The starting design is a 90-residue minibinder with three helices, set against a bacterial DUF1122 domain-containing protein.

Target sequence: MRLSKTTIDDLRSRLREGTEWGEGRFYAVKVKVGRFAEEEDFVMVLEDKHILTVKLFYGREPYWKPWAELFDIDTSFFESPAEDWLYRLLSDRFDRLFVEYYTDPKTMWELKKGVPVEETRLGKKLRDLGYVRFRDWYIPEGGREGGYKIQAER

Starting design: MSRRERRFRSEFQSILIKVDFAIEEYAEAEGLSEEEKAELDRLFKQFVRETYPVYLRLRKKLAKSDDLEEVIDELKEEAERVFERIFLGE

Computed backbone of the complex, before any changes:
């Protein structure tokens, strides 16, 4: 599904408005607009602390459907109320998400033990939001540098 | 690995994701045969093989740079040239 301009503006507004997390507010600060594709990068902060980066790719006809990527994530984000809030917000608008799990110790451990992606801590949260196809995405063939992103689609 | 280096790795992976999905969606839209899909997969593997040394070189440059975004942009530009050569015959 293609995102409309109105939908994108609403998403930007909600990211900037943010949500409460403990005694602070978790919200987005825009960092960059992409040059060659319709994309924007936001840094999500708790007060002044960089918690994660969110890359929104708005898609490009005819070959790129929209997606959101979450990466460069502080460990404190996982299992916080901010995690649930952000996944729900993005799930309302994107049929495809990528979430870096490198700093999520429980998901990292489960994958090492052979737990299916959709049955991991992180995978279950995304499955509960309606995502049905899961993939552990990593850098293929290139020197065995793991990707550490869960790809979720619906 | 430092947080900056992890960010840089994630940006490289994002480039690979874009190319991988461009290929998959092109193949679906054009109704490509299994033989044609296998050829695109071979070209994608070539793309990864040829961009990985660029990624490693620029990761080293990152250690001496005070502008992470500039090095990320350089990675994207070099990856675009590799893409054009492999997939567009340029």
């Amino acid at each position: 599904m293609r995102l409309s301009k109105t939908t994108i503006d609403d998403l930007r507004s909600r990211l900037r408005e943010g949500t409460e997390w403990g005694e602070g507010r978790f919200y987005a600060v825009k960092v960059k607009v992409g040059r060659f594709a319709e994309e924007e990068d936001f840094v999500m902060v708790l007060e002044d602390k960089h918690i994660l980066t969110v890359k929104l790719f708005y898609g490009r006809e005819p070959y790129w459907k929209p997606w959101a990527e979450l990466f460069d994530i502080d460990t404190s984000f996982f299992e916080s109320p901010a995690e649930d809030w952000l996944y729900r917000l993005l799930s309302d608008r994107f049929d495809r998400l990528f979430v870096e799990y490198y700093t999520d110790p429980k998901t990292m451990w489960e994958l090492k033990k052979g737990v299916p992606v959709e049955e991991t801590r992180l995978g279950k949260k995304l499955r509960d939001l309606g995502y049905v196809r899961f993939r552990d995405w990593y850098i293929p063939e290139g020197g065995r540098e793991g990707g550490y992103k869960i790809q979720a689609e619906r | 690995m430092s947080r900056r280096e992890r960010r840089f790795r994630s940006e490289f992976q994002s480039i690979l994701i874009k190319v991988d999905f461009a290929i998959e969606e092109y193949a679906e839209a054009e109704g490509l045969s299994e033989e044609e899909k296998a050829e695109l997969d071979r070209l994608f593997k070539q793309f990864v093989r040829e961009t990985y040394p660029v990624y490693l070189r620029l990761r080293k440059k990152l250690a001496k740079s005070d502008d992470l975004e500039e090095v990320i942009d350089e990675l994207k530009e070099e990856a675009e040239r590799v893409f054009e050569r492999i997939f567009l015959g340029e």

The binder's first helix makes most of the interface, lying across the target's strands and reaching the loops beside them. Along its way it meets an aromatic surface that includes target Phe71, Trp137, Phe98, Trp67 and Trp64, with charged residues scattered around it. The second helix touches the target loop around Pro140 and Glu145, and the third forms salt bridges with target Lys32, Arg35 and Glu39. All structures and binding outcomes here come from a prediction model, not from measurement.

## Position 17: valine

The first mutant is p.Ile17Val. Binder Ile17, in the middle of the first helix, rests against target Trp67, Phe98 and Trp137. With this replacement, the modelled complex seems more loosely bound. Valine keeps Phe98 and Trp137 but loses Trp67, so being one carbon shorter probably leaves this aromatic pocket underfilled.

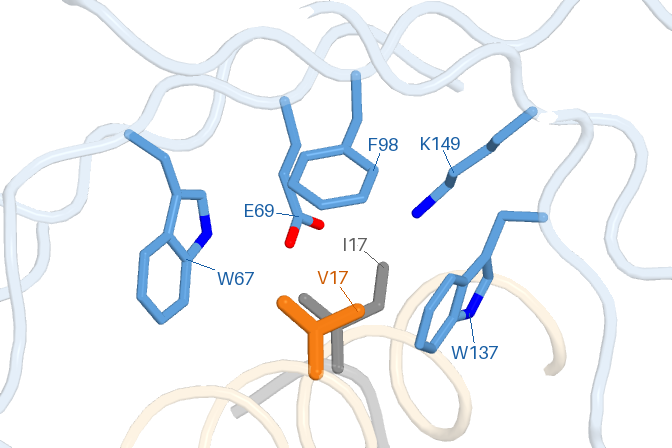
The p.Ile17Val site with target Trp67, Phe98 and Trp137, showing the old side chain in gray, the new one in orange and target residues in blue. Dashes in these pictures mark polar contacts in a single prediction; the description keeps to bonds found in a majority of the models.

## Position 14: tryptophan

One turn earlier, p.Ser14Trp replaces a serine that hydrogen-bonds to target Glu69. This mutant's predicted affinity decreases sharply. The model cannot place it with confidence, so its contacts are unknown. A plausible explanation is that the indole ring needs far more room than serine occupies.

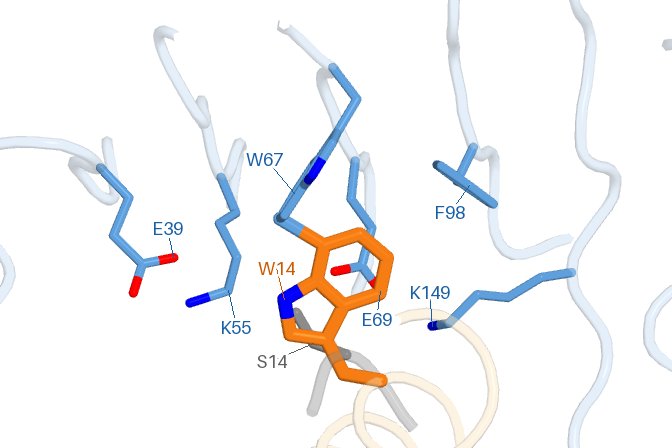
The p.Ser14Trp site with target Lys55, Trp67, Glu69 and Lys149.

## Position 3: lysine

Near the start of the helix, p.Arg3Lys alters an arginine that lies against target His50 and Asp72, hydrogen-bonds to their backbones and forms a salt bridge with Asp72. Owing to this replacement, the predicted complex weakens. Lysine still touches Asp72 but makes none of those polar bonds. Positive charge alone appears insufficient without arginine's broad, hydrogen-bonding guanidinium group.

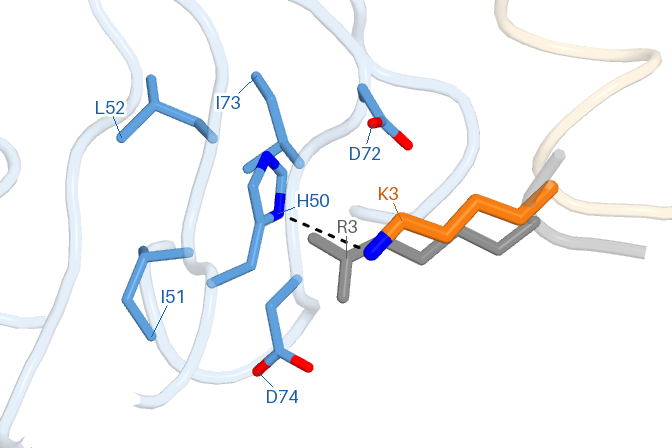
The p.Arg3Lys site with target His50, Ile51 and Asp72.

## Position 3: phenylalanine

The replacement p.Arg3Phe puts an aromatic ring where arginine bonds to target His50 and Asp72. Computed affinity falls relative to the best design so far, still the starting one. The ring retains only a nonpolar contact with Asp72, and binder Phe12 loses target Ile139. A flat side chain that cannot donate hydrogen bonds seems a poor substitute here.

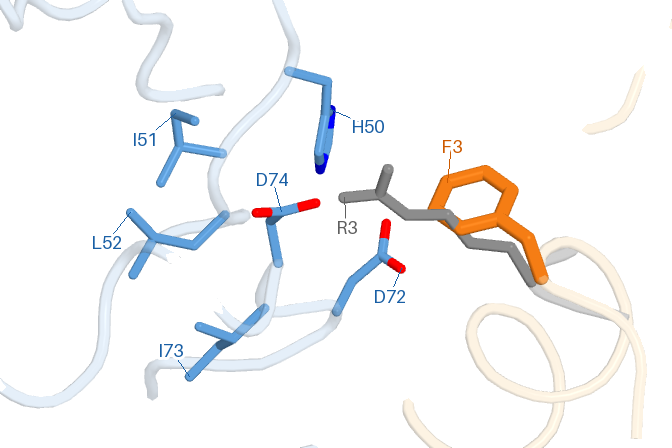
The p.Arg3Phe site with target His50, Ile51 and Asp72.

## Position 21: leucine

Farther down the first helix, p.Phe21Leu changes a residue that sits against target Trp67, Arg96 and Phe98. Think of it as a predicted upgrade to binding, and this mutant becomes the best design so far. Leucine keeps the same partners, while binder Gln13 and Tyr52 shed some contacts. A smaller, more flexible side chain may fit more comfortably, but the contacts do not explain the gain.

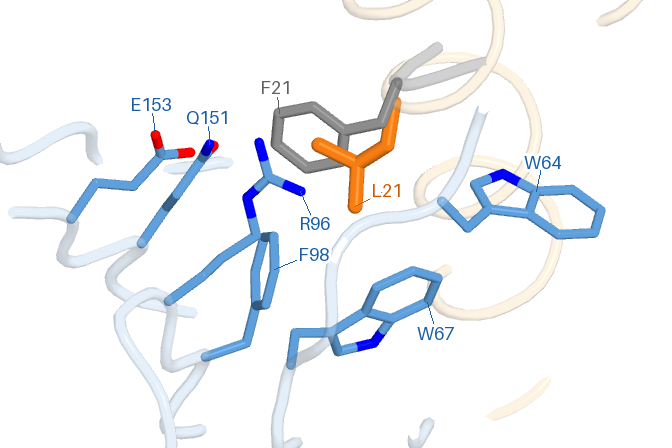
The p.Phe21Leu site with target Trp67, Arg96 and Phe98.

## Position 10: aspartate

With Leu21 carried forward, the next mutant adds p.Ser10Asp. Binder Ser10 touches target Phe71 and hydrogen-bonds to Glu100, with a backbone hydrogen bond involving Lys149. Predicted affinity goes down. Aspartate keeps Phe71 but loses the hydrogen bonds and brings a negative charge close to Glu100. The lost bonds and the repulsion probably outweigh a new salt bridge from binder Arg9 to Glu100.

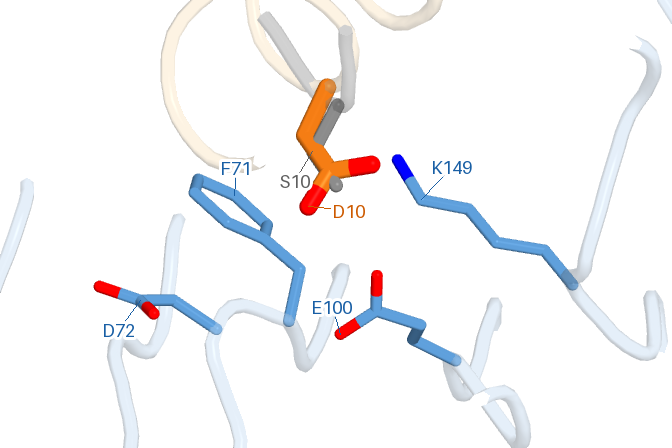
The p.Ser10Asp site with target Phe71, Glu100 and Lys149.

## Position 3: asparagine

In p.Arg3Asn, a short amide replaces the arginine bonded to target His50 and Asp72. The modelled complex seems less tightly bound than the best design so far. Asparagine only grazes Asp72. Although it can donate hydrogen bonds, it apparently lacks the reach to make them here, and like lysine and phenylalanine it leaves arginine's network unreplaced.

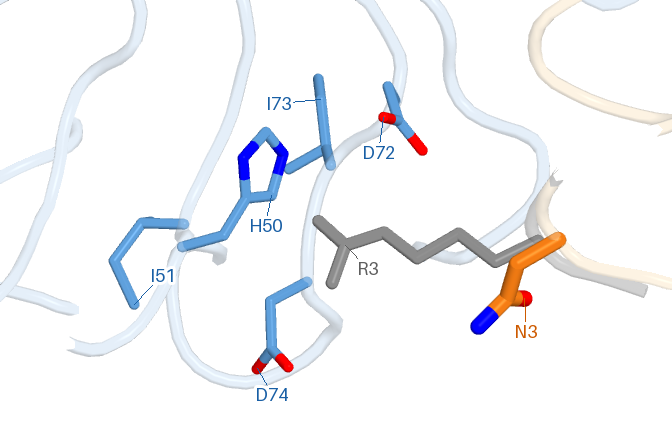
The p.Arg3Asn site with target His50, Ile51 and Asp72.

## Position 12: valine

The replacement p.Phe12Val shrinks a first-helix residue that now just brushes target Ile139. The mutant's predicted affinity is about maintained, and Phe12 stays. Valine makes no persistent contact with the target, which suggests that the ring's glancing touch contributes little.

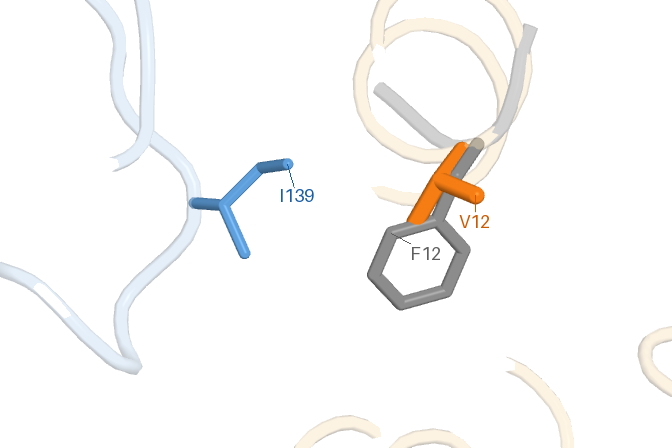
The p.Phe12Val site with target Ile139.

## Position 10: phenylalanine

With p.Ser10Phe, a large ring replaces the serine that meets target Phe71, Glu100 and Lys149. The complex is predicted to weaken as a result. Phenylalanine lies against Phe71 and Glu100 without the hydrogen bonds, while binder Arg9 loses target Tyr148 and binder Gln13 loses its packing against Lys149. Together with the aspartate mutant, this suggests a site suited to a small hydroxyl group.

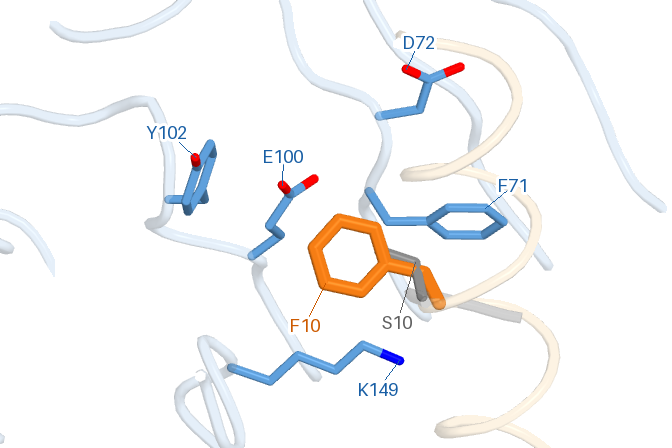
The p.Ser10Phe site with target Phe71, Glu100 and Lys149.

## Position 7: leucine

The replacement p.Arg7Leu changes a first-helix arginine that leans on target Phe71 and Asp72. Computed affinity drops far below that of the best design so far. Leucine touches the same residues, but binder Arg3 loses its hydrogen bonds to the backbones of His50 and Asp72, and binder Ser10 loses Phe71. The damage may therefore be indirect, with Arg7 helping to seat this end of the helix beside an acidic residue.

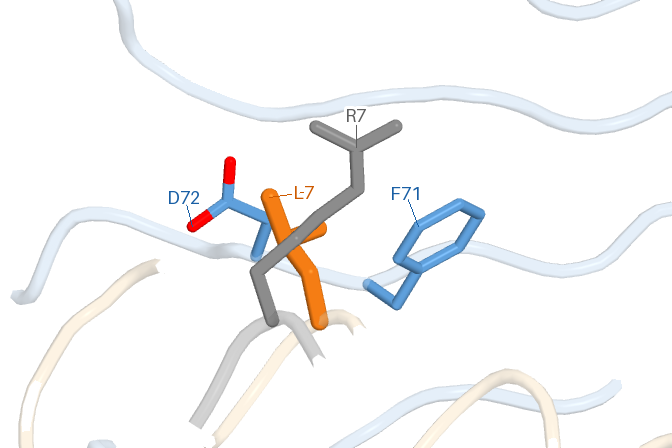
The p.Arg7Leu site with target Phe71 and Asp72.

## Position 18: aspartate

The replacement p.Lys18Asp reverses a charge in the middle of the first helix. Lys18 forms a salt bridge with target Glu39, runs along Phe57, Trp64 and Trp67, and has a backbone hydrogen bond involving Trp64. This amounts to a large downgrade in predicted binding. Aspartate keeps only Trp67 and pairs with target Lys55, which loses its salt bridge to binder Glu11. The new pairing is thus only an exchange, and probably cannot make up for losing both Glu39 and lysine's long aliphatic stem.

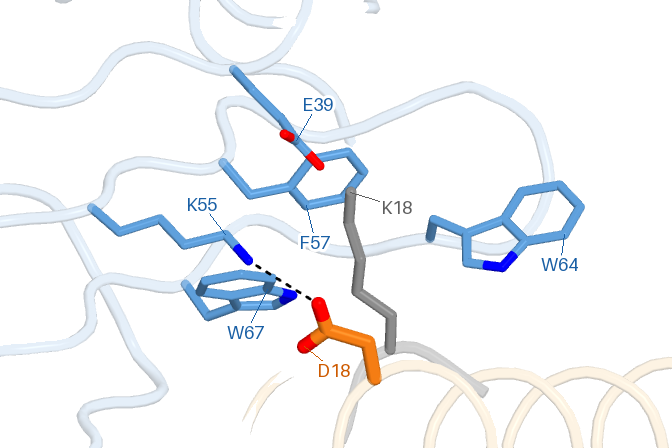
The p.Lys18Asp site with target Glu39, Lys55, Phe57, Trp64 and Trp67.

## Position 25: aspartate

Toward the end of the first helix, p.Glu25Asp shortens a side chain that touches target Tyr63 and Lys65, hydrogen-bonds to the Lys65 backbone and forms a salt bridge with Arg96. Predicted affinity goes up, and the mutant with Leu21 and Asp25 becomes the best design so far.

Aspartate keeps both polar interactions and touches Trp64 in place of Tyr63. Binder Asp20 gains a hydrogen bond to target Trp137, although binder Glu11 and Glu24 lose salt bridges to Lys55 and Arg135. The shorter acid may let the helix settle differently while still holding Arg96.

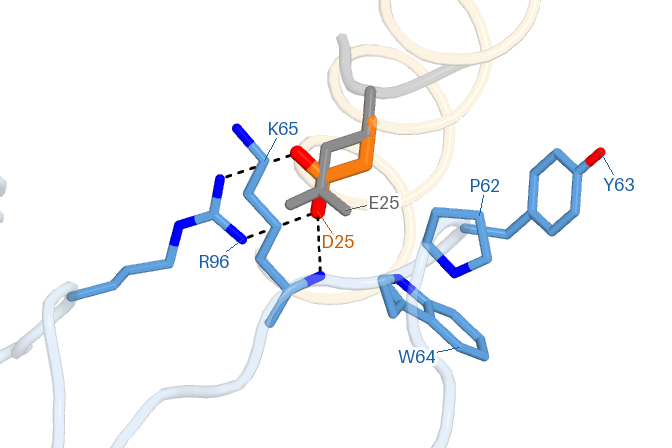
The p.Glu25Asp site with target Tyr63, Trp64, Lys65 and Arg96.

## Position 57: lysine

In the second helix, p.Arg57Lys changes a residue with no lasting target contact. With it, the modelled complex seems about as tightly bound, and Arg57 is retained. Lysine does not engage the target either, so little change is expected from a swap that preserves charge.

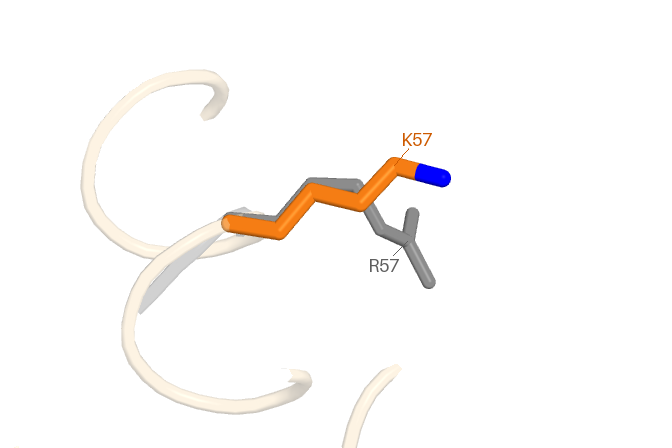
The p.Arg57Lys site, with no target residue close enough to be drawn.

## Position 25: methionine

The replacement p.Asp25Met removes the acid that touches target Trp64 and Lys65 and bonds to Arg96 and the Lys65 backbone. The mutant's predicted affinity decreases. Methionine lies against Tyr63, Trp64 and Lys65 but makes neither polar interaction. Binder Asp20 also loses its hydrogen bond to Trp137, and binder Glu30 loses Tyr63. Nonpolar contact seems unable to stand in for the carboxylate.

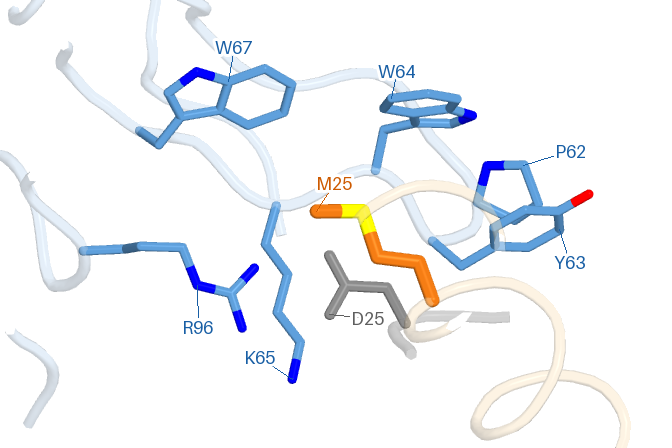
The p.Asp25Met site with target Tyr63, Trp64, Lys65 and Arg96.

## Position 25: glutamine

With p.Asp25Gln, a neutral amide replaces the same aspartate, the partner of target Arg96 and the Lys65 backbone. The predicted complex weakens greatly. Glutamine hydrogen-bonds to the backbones of Tyr63 and Lys65, yet the Arg96 salt bridge and the bond from binder Asp20 to Trp137 disappear. Both neutral residues tried here point to a need for negative charge, though the contacts leave unclear why glutamine costs so much.

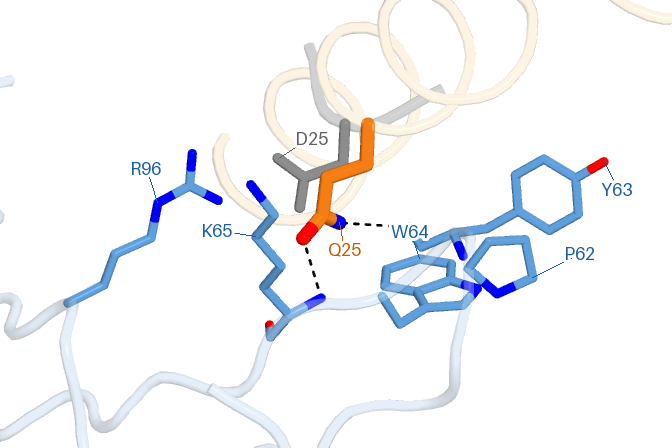
The p.Asp25Gln site with target Tyr63, Trp64, Lys65 and Arg96.

## The resulting design

The best design overall carries p.Phe21Leu and p.Glu25Asp. It is predicted to bind far better than the starting design, and its interface is modelled with confidence.

Final design: MSRRERRFRSEFQSILIKVDLAIEDYAEAEGLSEEEKAELDRLFKQFVRETYPVYLRLRKKLAKSDDLEEVIDELKEEAERVFERIFLGE

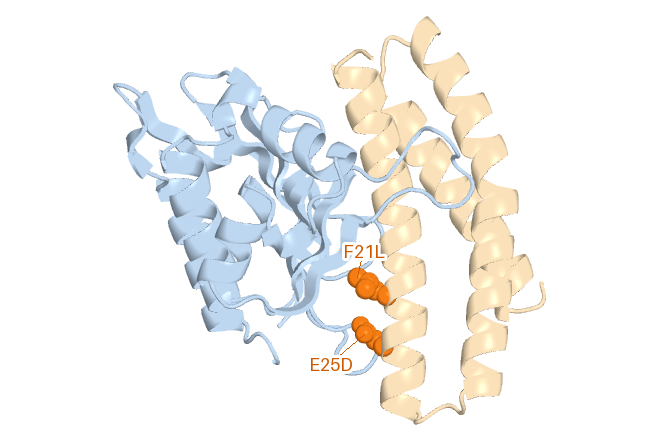
The whole final complex, with the target in pale blue, the binder in pale orange and the side chains changed by p.Phe21Leu and p.Glu25Asp as orange spheres.

## What the target wants

The predictions favor a long helix with polar anchors at both ends and well-fitted side chains between them. At the near end, they favor arginine at binder positions 3 and 7, beside target His50, Phe71 and Asp72. Positions 10 and 14 suit serine, which hydrogen-bonds to target Glu100 and Glu69 respectively. Bulk is disfavored at both, less certainly at 14, as is an acid at 10.

On the aromatic surface of target Trp67, Phe98 and Trp137, the predictions prefer isoleucine to valine at binder position 17 and leucine to phenylalanine at 21. Position 18 suits a long, positive side chain that reaches target Glu39. At the far end, position 25 does best with a short acid facing target Arg96 and the Lys65 backbone. Positions 12 and 57 tolerate the replacements tried. The changes to avoid are those that give up an anchoring salt bridge or hydrogen bond for mere surface contact, or that treat a residue of similar charge or size as equivalent at an anchor.